# Two helices against a Dabb family protein, one mutation at a time

The target is a bacterial Dabb family protein, and the binder is a 93-residue minibinder.

Target sequence: MFIHNVYFWLAIGLDNEAIVAFEEGLESLCQSPPVKSGYYGTPADTHRDVVVNNYSYGMVLIFDDKAGQDAYQVGEVHQCFVAQHMSKWERVVVYDIQTQ

Starting binder sequence: SERERERRRLERRIRNFRQAIQEVKAYIEELKARRAAVLEALYNPAGDEDDPEREARLERELERIYEHLDFARELLAQLQQKLREAQEALAAL

The predicted pose of the binder on its target:
């Protein structure tokens, strides 16, 4: 499997309407082909030195293989999400995992 | 029909790409305005001289602006190409 992990730091001062639209966008990404399974959320209430918990949203997308991730990256749903919402984030971090 | 389903699919894609292009263009203009403000602040520091981290902060903001501009311009070109392709496909039905 190929696991795409994305963490967003959103800009300060976004209004509720902008946040709701962003969450709806994440939901749409999680349900878009060829995503096998997708989840998103906010930082869990965990606090240790190694825990990064200062992001706004995390998203995990699971694909059968890298080809699925490549198709997602250039797909309409993803490109429209980026176009609509890229002004809302200050930072994005991605961790891509190829399972053994 | 299959032709009518494909027509509706292409019309929806065209609407989505047009909206996405509009949004990216608006963001590019916002970034250009932010760049102008950061450059003005860098070259006219009067009133803010008591902050030793000011120049470094402005330079980091400027670097981030250029990174976002590069990405947004590439996305815009890709969306414009996809819009043209969808329009050509619709015209061929």
């Amino acid at each position: 499997m190929f696991i795409h992990n994305v963490y967003f730091w959103l800009a300060i001062g976004l209004d509720n309407e902008a946040i709701v639209a962003f969450e709806e966008g994440l939901e749409s990404l999680c349900q878009s082909p060829p995503v096998k399974s997708g989840y998103y959320g906010t930082p869990a209430d965990t606090h240790r030195d190694v825990v990064v918990n200062n992001y706004s949203y995390g998203m995990v997308l699971i694909f059968d293989d890298k080809a699925g991730q490549d198709a997602y990256q250039v797909g309409e749903v993803h490109q429209c999400f980026v176009a609509q919402h890229m002004s809302k984030w200050e930072r994005v971090v991605v961790y891509d995992i190829q399972t053994q | 029909s299959e032709r009518e389903r494909e027509r509706r699919r292409l019309e929806r894609r065209i609407r989505n790409f047009r909206q996405a292009i509009q949004e990216v263009k608006a963001y590019i203009e916002e970034l250009k305005a932010r760049r102008a403000a950061v450059l003005e602040a860098l070259y006219n520091p009067a009133g803010d001289e008591d902050d030793p981290e000011r120049e470094a902060r402005l330079e980091r903001e400027l670097e981030r602006i250029y990174e976002h501009l590069d990405f947004a311009r590439e996305l815009l070109a890709q969306l414009q190409q996809k819009l043209r392709e969808a329009q050509e496909a619709l015209a061929a039905l």

Every structure and every binding outcome here is computed, not measured, and any of them could be wrong.

## Step 1: histidine 68 to glutamate

Q: Binder His68, on helix 2, lies lightly against target Met86, Trp89 and Glu90. What happens when it becomes glutamate?

A: Predicted binding is unchanged, so the baseline keeps His68. Glu68 retains only a light touch on Met86, and binder Ala72 loses its contact with the same methionine. A negative side chain probably has little to gain near target Glu90, but the original contacts were weak too.

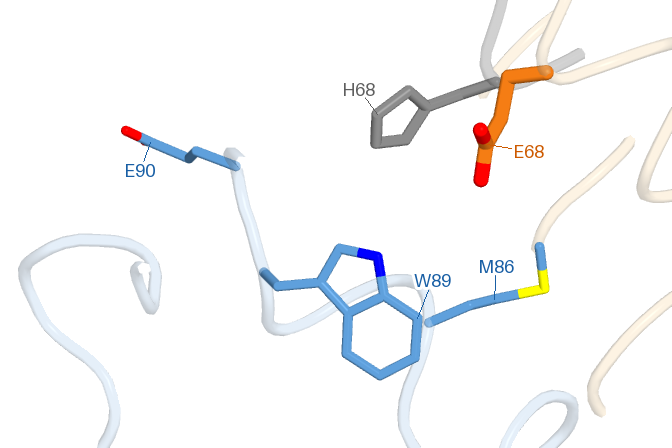
Close-up of histidine 68 to glutamate, with the old side chain in gray, the new one in orange and target Met86, Trp89 and Glu90 in blue. The close-ups each come from a single predicted structure, whose polar contacts are dashed; some don't hold up in repeat predictions, and the text doesn't count them.

## Step 2: glutamine 78 to asparagine

Q: Binder Gln78, on helix 2, hydrogen-bonds to target Gln79. Can asparagine, with the same amide group on a shorter side chain, replace it?

A: The mutant underperforms the baseline in silico, and Gln78 stays. Asn78 only grazes Gln79, and the hydrogen bond is gone. The likely reason is reach: asparagine is one carbon shorter.

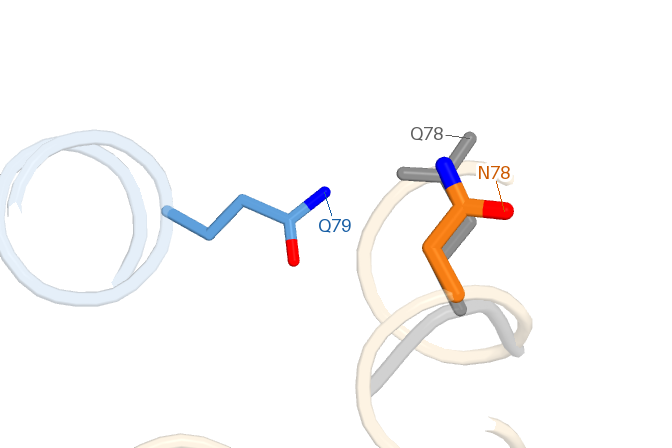
Close-up of glutamine 78 to asparagine beside target Gln79.

## Step 3: tyrosine 27 to lysine

Q: On helix 1, binder Tyr27 rests against target Met86 and Ser87. What does lysine do in its place?

A: It is predicted to destabilize the complex by a large margin, and the baseline keeps tyrosine. The model no longer settles on a reliable binding arrangement, so there are no new contacts to interpret. Losing a broad aromatic surface next to Met86 is a plausible cause.

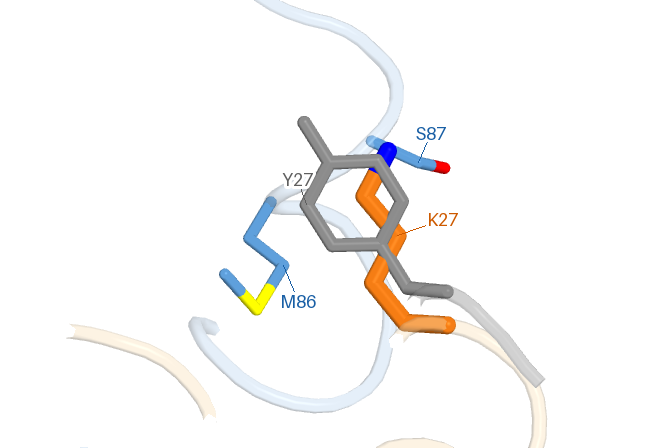
Close-up of tyrosine 27 to lysine, with target Met86 and Ser87.

## Step 4: histidine 68 to arginine

Q: Position 68 again, where histidine only skims target Met86, Trp89 and Glu90. How does arginine compare?

A: Arginine outperforms the baseline in silico and is carried forward. Its side chain hydrogen-bonds to the backbone of Trp89 and Glu90, while binder Ala72 loses its contact with Met86. The longer, hydrogen-bonding side chain may account for the gain in this context.

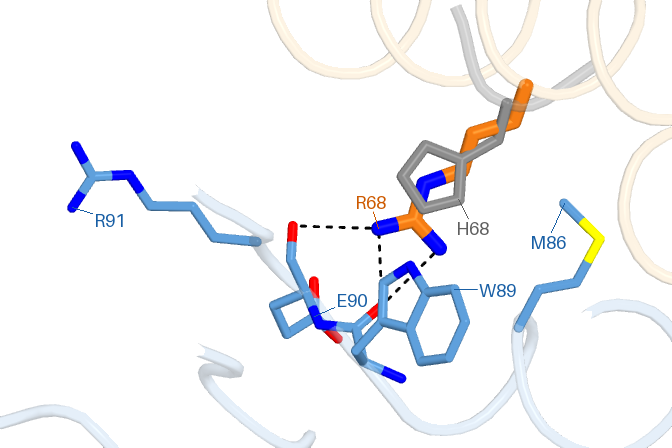
Close-up of histidine 68 to arginine, with target Met86, Trp89, Glu90 and Arg91.

## Step 5: leucine 75 to serine

Q: Binder Leu75, in the middle of the helix 2 contact surface, packs against target Gln79, Val82 and Ala83. What if it becomes serine?

A: The mutant scores below the baseline, so leucine remains. Ser75 makes only slight contact with Gln79, Val82 and Met86. Binder Arg68 gains a salt bridge with Glu90 and Leu79 packs against Gln79, but Lys82 loses a hydrogen bond to Gln79. Serine is probably too small and polar to replace leucine's greasy surface.

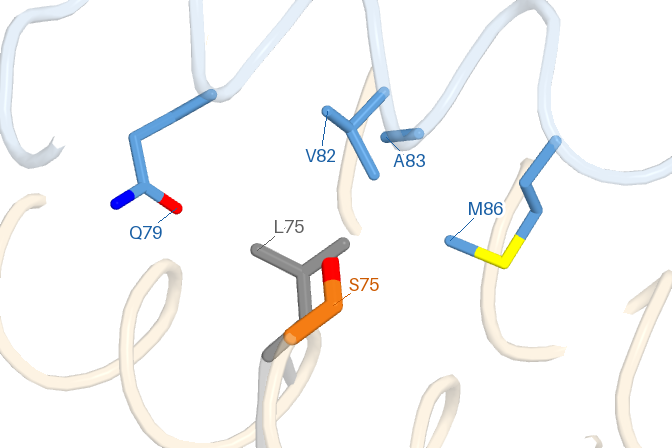
Close-up of leucine 75 to serine, with target Gln79, Val82, Ala83 and Met86.

## Step 6: phenylalanine 17 to tyrosine

Q: Binder Phe17, on helix 1, packs against target Glu76. What does adding a hydroxyl, to make tyrosine, do?

A: The mutation is predicted to stabilize the complex, and Tyr17 joins the baseline. Yet the contacts don't explain why: Tyr17 still packs on Glu76, no new bond appears, and binder Lys82 loses its contacts with Gln79.

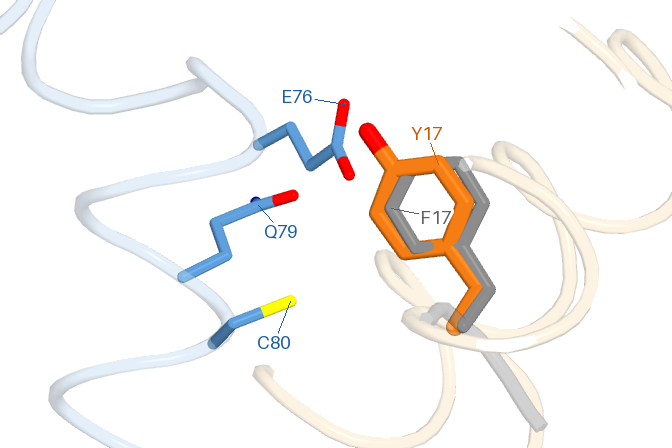
Close-up of phenylalanine 17 to tyrosine, with target Glu76, Gln79 and Cys80.

## Step 7: leucine 75 to phenylalanine

Q: Back to position 75, where leucine packs on target Gln79, Val82 and Ala83. How does a larger, aromatic side chain fare?

A: Predicted binding is improved, and Phe75 enters the baseline. It keeps all three contacts and adds Met86. Elsewhere, binder Tyr17 now packs on and hydrogen-bonds to Gln79, and Arg64 forms a salt bridge with Glu90, while Ala20 loses Cys80 and Gln78 loses its bond to Gln79. The extra hydrophobic surface is the simplest explanation.

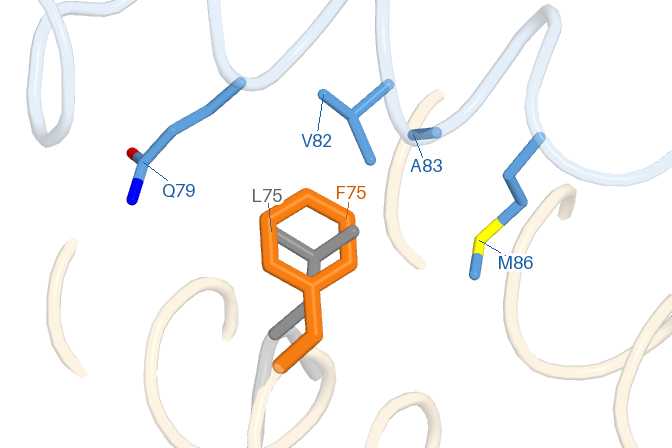
Close-up of leucine 75 to phenylalanine, with target Gln79, Val82, Ala83 and Met86.

## Step 8: valine 24 to serine

Q: Binder Val24, on helix 1, packs against target Ala83. Does it matter if this small greasy residue becomes a small polar one?

A: Hardly, according to the prediction: the mutant scores level with the baseline, which keeps valine. Ser24 makes only light contact with Ala83 and Met86. Its similar size may be why the swap is tolerated.

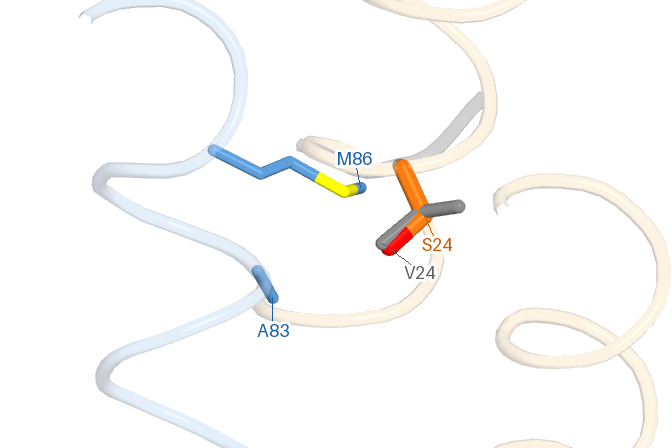
Close-up of valine 24 to serine, with target Ala83 and Met86.

## Step 9: arginine 64 to lysine

Q: Binder Arg64, on helix 2, forms a salt bridge with target Glu90 and hydrogen-bonds to its backbone. Can lysine, also positive, take over?

A: Predicted binding holds steady, and arginine stays in the baseline. Lys64 has no lasting contact with the target, so the lost bonds appear to have contributed little.

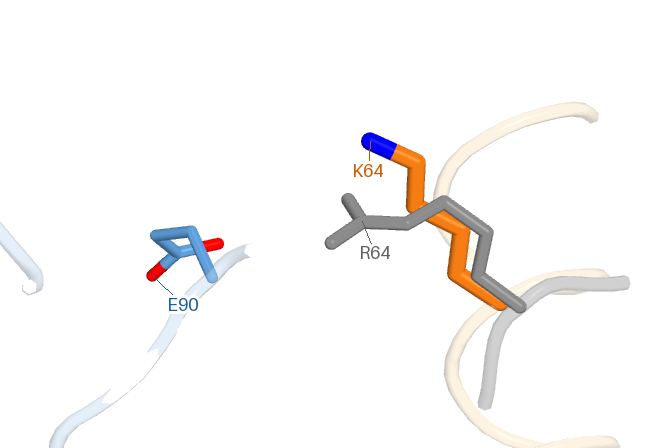
Close-up of arginine 64 to lysine beside target Glu90.

## Step 10: alanine 20 to asparagine

Q: Binder Ala20, on helix 1, sits lightly against target Cys80 and Ala83. What follows from making it asparagine?

A: The mutant falls far below the baseline in silico, and alanine is kept. Asn20 actually packs more closely on Cys80 and Ala83, but binder Tyr17 loses its packing on Glu76 and its hydrogen bond to Gln79. A bulkier, polar residue here may disturb its neighbors.

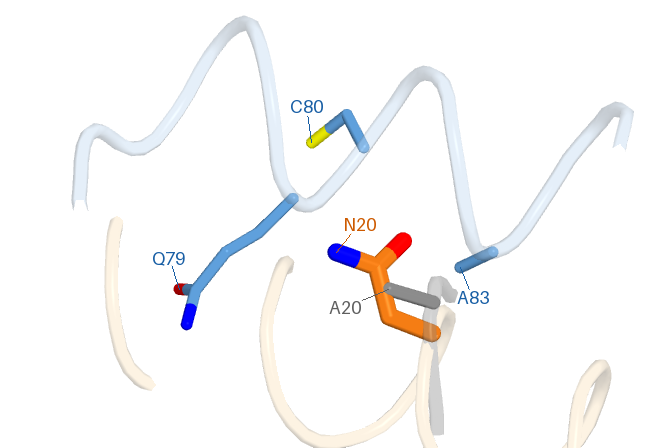
Close-up of alanine 20 to asparagine, with target Gln79, Cys80 and Ala83.

## Step 11: arginine 64 to glutamate

Q: What if Arg64, bonded to target Glu90 as before, has its charge reversed?

A: The score barely moves, and the baseline still carries arginine. Glu64 has no steady contact with the target. It may simply stay clear of Glu90, which would avoid a clash of like charges.

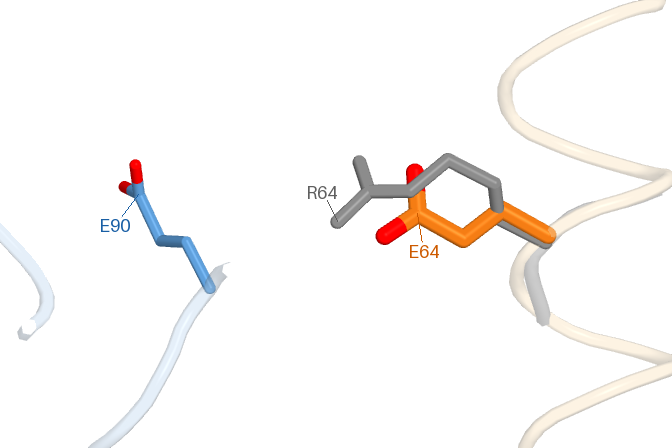
Close-up of arginine 64 to glutamate beside target Glu90.

## Step 12: phenylalanine 75 to isoleucine

Q: Phe75 now packs on target Gln79, Val82, Ala83 and Met86. Would isoleucine, hydrophobic but not aromatic, serve as well?

A: It is predicted to destabilize the complex severely, so phenylalanine stays. Ile75 keeps only Val82. Binder Tyr17 no longer packs on Gln79, Arg64 loses its salt bridge and Lys82 its bond to the backbone of Val74, though Lys82 now packs on Gln79. Isoleucine is hydrophobic enough, but probably too small to cover the same patch.

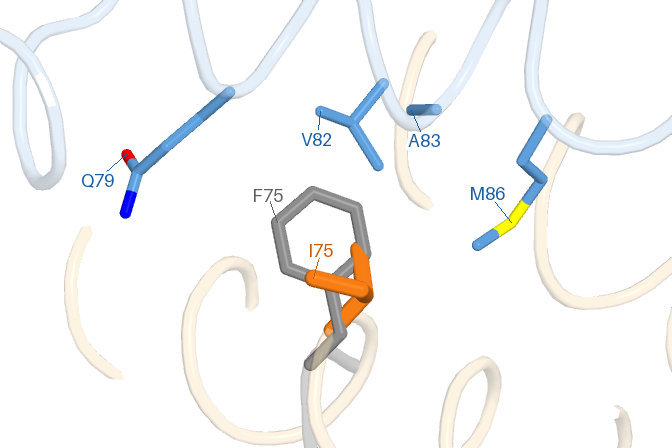
Close-up of phenylalanine 75 to isoleucine, with target Gln79, Val82, Ala83 and Met86.

## Step 13: tyrosine 27 to lysine, revisited

Q: Tyr27 still packs on target Met86 and Ser87, but the baseline around it has changed. What does lysine do now?

A: It underperforms again, though by less than in step 3, and tyrosine remains. This time the model gives a readable pose: Lys27 keeps Ser87 but loses Met86, while binder Lys82 gains packing on Val74. As before, lysine seems a poor substitute for an aromatic ring beside methionine.

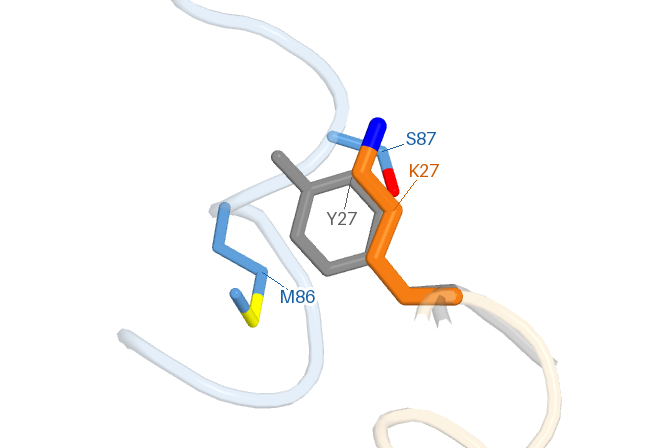
Close-up of tyrosine 27 to lysine in the later baseline, with target Met86 and Ser87.

## Step 14: arginine 68 to lysine

Q: In the current baseline, the side chain of binder Arg68 hydrogen-bonds to the backbone of target Glu90. Is lysine equivalent?

A: By this prediction, yes: the two score about the same, and arginine is retained. Lys68 forms a salt bridge with Glu90 while binder Arg64 loses its own, so one charge pairing seems to replace another.

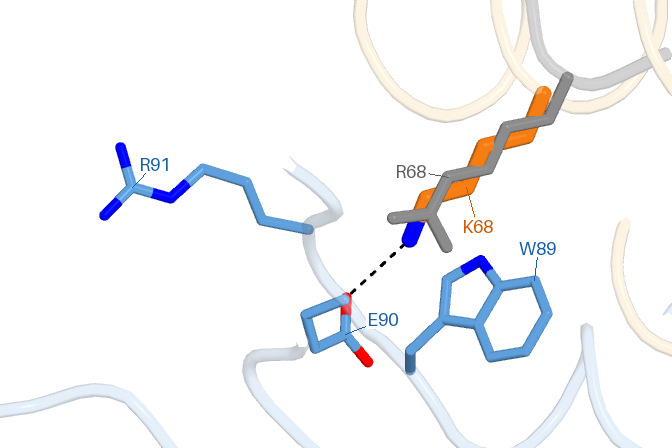
Close-up of arginine 68 to lysine, with target Trp89, Glu90 and Arg91.

## Step 15: arginine 64 to glutamine

Q: Lysine and glutamate have both been tried at position 64. What about neutral glutamine in place of Arg64 and its bonds to target Glu90?

A: Predicted binding is again unchanged, and the baseline stays as it is. Gln64 makes no steady contact with the target. With positive, negative and neutral replacements all scoring alike, the charge here seems to matter little.

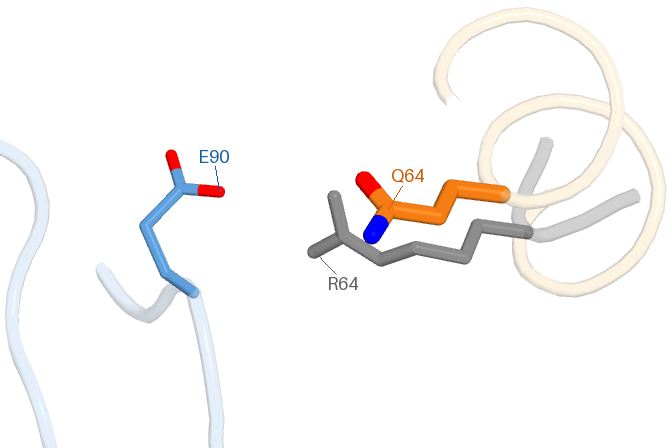
Close-up of arginine 64 to glutamine beside target Glu90.

## Step 16: arginine 12 to lysine

Q: Binder Arg12, on helix 1, makes slight contact with target Glu76. Does changing it to lysine alter anything?

A: No clear difference emerges, and Arg12 stays. Lys12 has the same faint contact and the same positive charge, which fits the flat result.

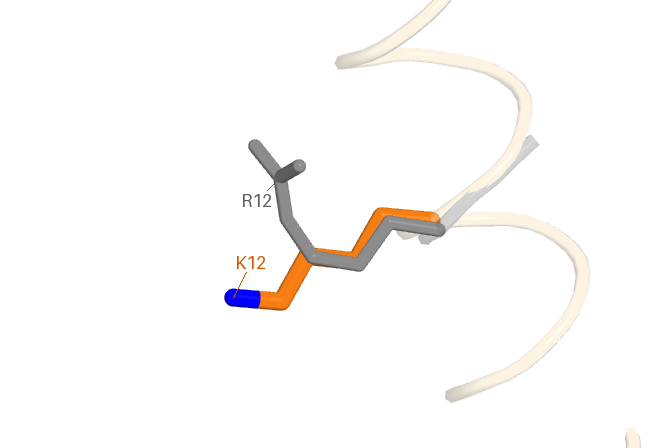
Close-up of arginine 12 to lysine, where no target residue is close enough to be drawn.

## Step 17: valine 24 to arginine

Q: Val24 packs on target Ala83, and serine has already been tried there. What does a long, charged side chain do?

A: Arginine scores far below the baseline, which keeps valine. The model finds no dependable pose, so contacts cannot be compared. Since small serine was tolerated, the bulk or charge of arginine is the likelier problem.

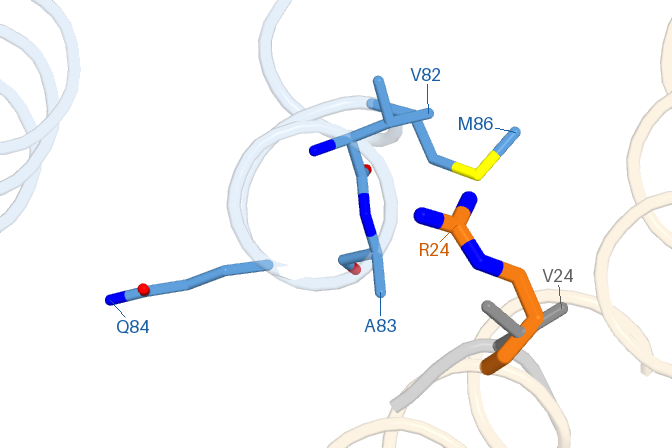
Close-up of valine 24 to arginine, laid onto the earlier design's pose, with target Val82, Ala83, Gln84 and Met86.

## Step 18: arginine 68 to valine

Q: Does position 68 need a polar side chain at all, given Arg68's bond to the backbone of target Glu90?

A: Apparently not in this baseline: valine scores about the same, and arginine is kept. Val68 has no steady target contact, and binder Arg64 loses its salt bridge with Glu90. That casts doubt on the hydrogen bonds as the full explanation for step 4.

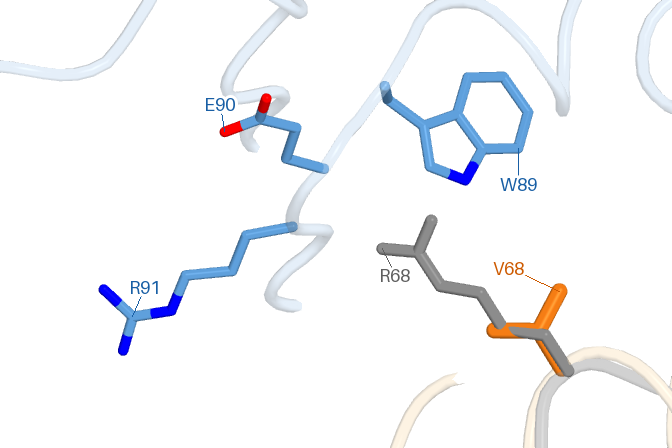
Close-up of arginine 68 to valine, with target Trp89, Glu90 and Arg91.

## Step 19: glutamate 23 to phenylalanine

Q: Binder Glu23, on helix 1, packs against target Ala83 and Gln84. What does a large aromatic ring do there?

A: Predicted binding is unchanged, and glutamate stays. Phe23 packs on the same two residues, so the added aromatic surface seems to find nothing new to cover.

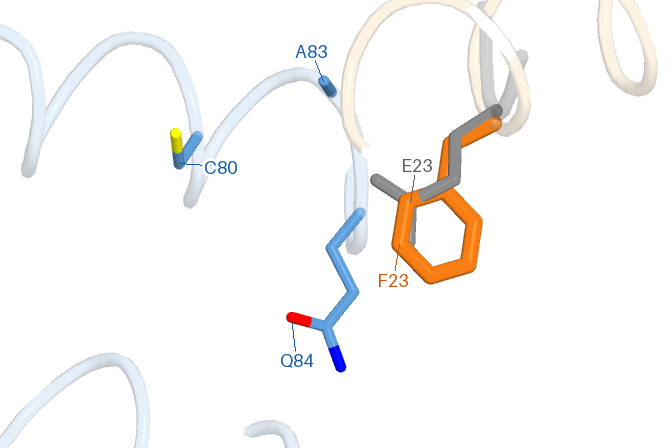
Close-up of glutamate 23 to phenylalanine, with target Cys80, Ala83 and Gln84.

## The final design

The best design carries three mutations: phenylalanine 17 to tyrosine, histidine 68 to arginine and leucine 75 to phenylalanine. Together they outperform the starting design by a wide margin in silico.

Final binder sequence: SERERERRRLERRIRNYRQAIQEVKAYIEELKARRAAVLEALYNPAGDEDDPEREARLERELERIYERLDFAREFLAQLQQKLREAQEALAAL

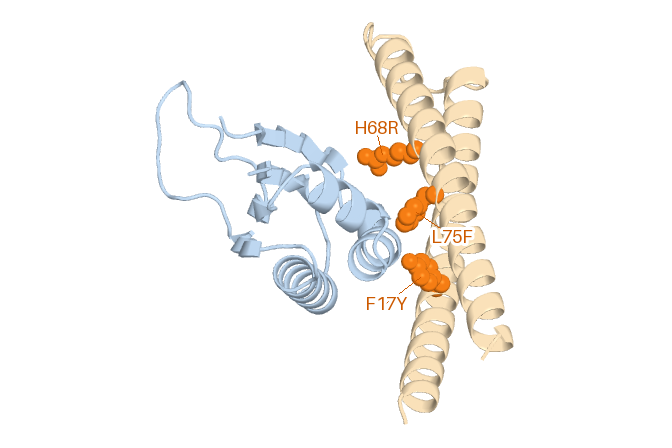
The whole final complex, with the target in pale blue, the binder in pale orange and the side chains that differ from the start as orange spheres.

## What this target wants from a binder

The predictions favor a large aromatic side chain at position 75, facing target Gln79, Val82, Ala83 and Met86. Phenylalanine beat leucine, while serine and isoleucine each scored below the residue they replaced. Position 27 also favors an aromatic: tyrosine beat lysine in both baselines, beside Met86 and Ser87. At position 17, tyrosine is preferred to phenylalanine, for reasons the contacts leave open.

Where helix 1 runs close to the target, small is safer. Position 20 favors alanine over asparagine, and position 24 accepts valine or serine but not arginine. Position 78 favors glutamine, long enough to reach target Gln79, over asparagine.

Positions 12, 23 and 64 tolerated every change tried. Position 68 is less clear: arginine improved on histidine early, yet lysine and valine later matched it. Polar bonds to target Glu90 therefore look like a weak basis for design here. The mutations to avoid are those that shrink the side chain at 75, remove the ring at 27, or force bulk or charge into the tight positions on helix 1.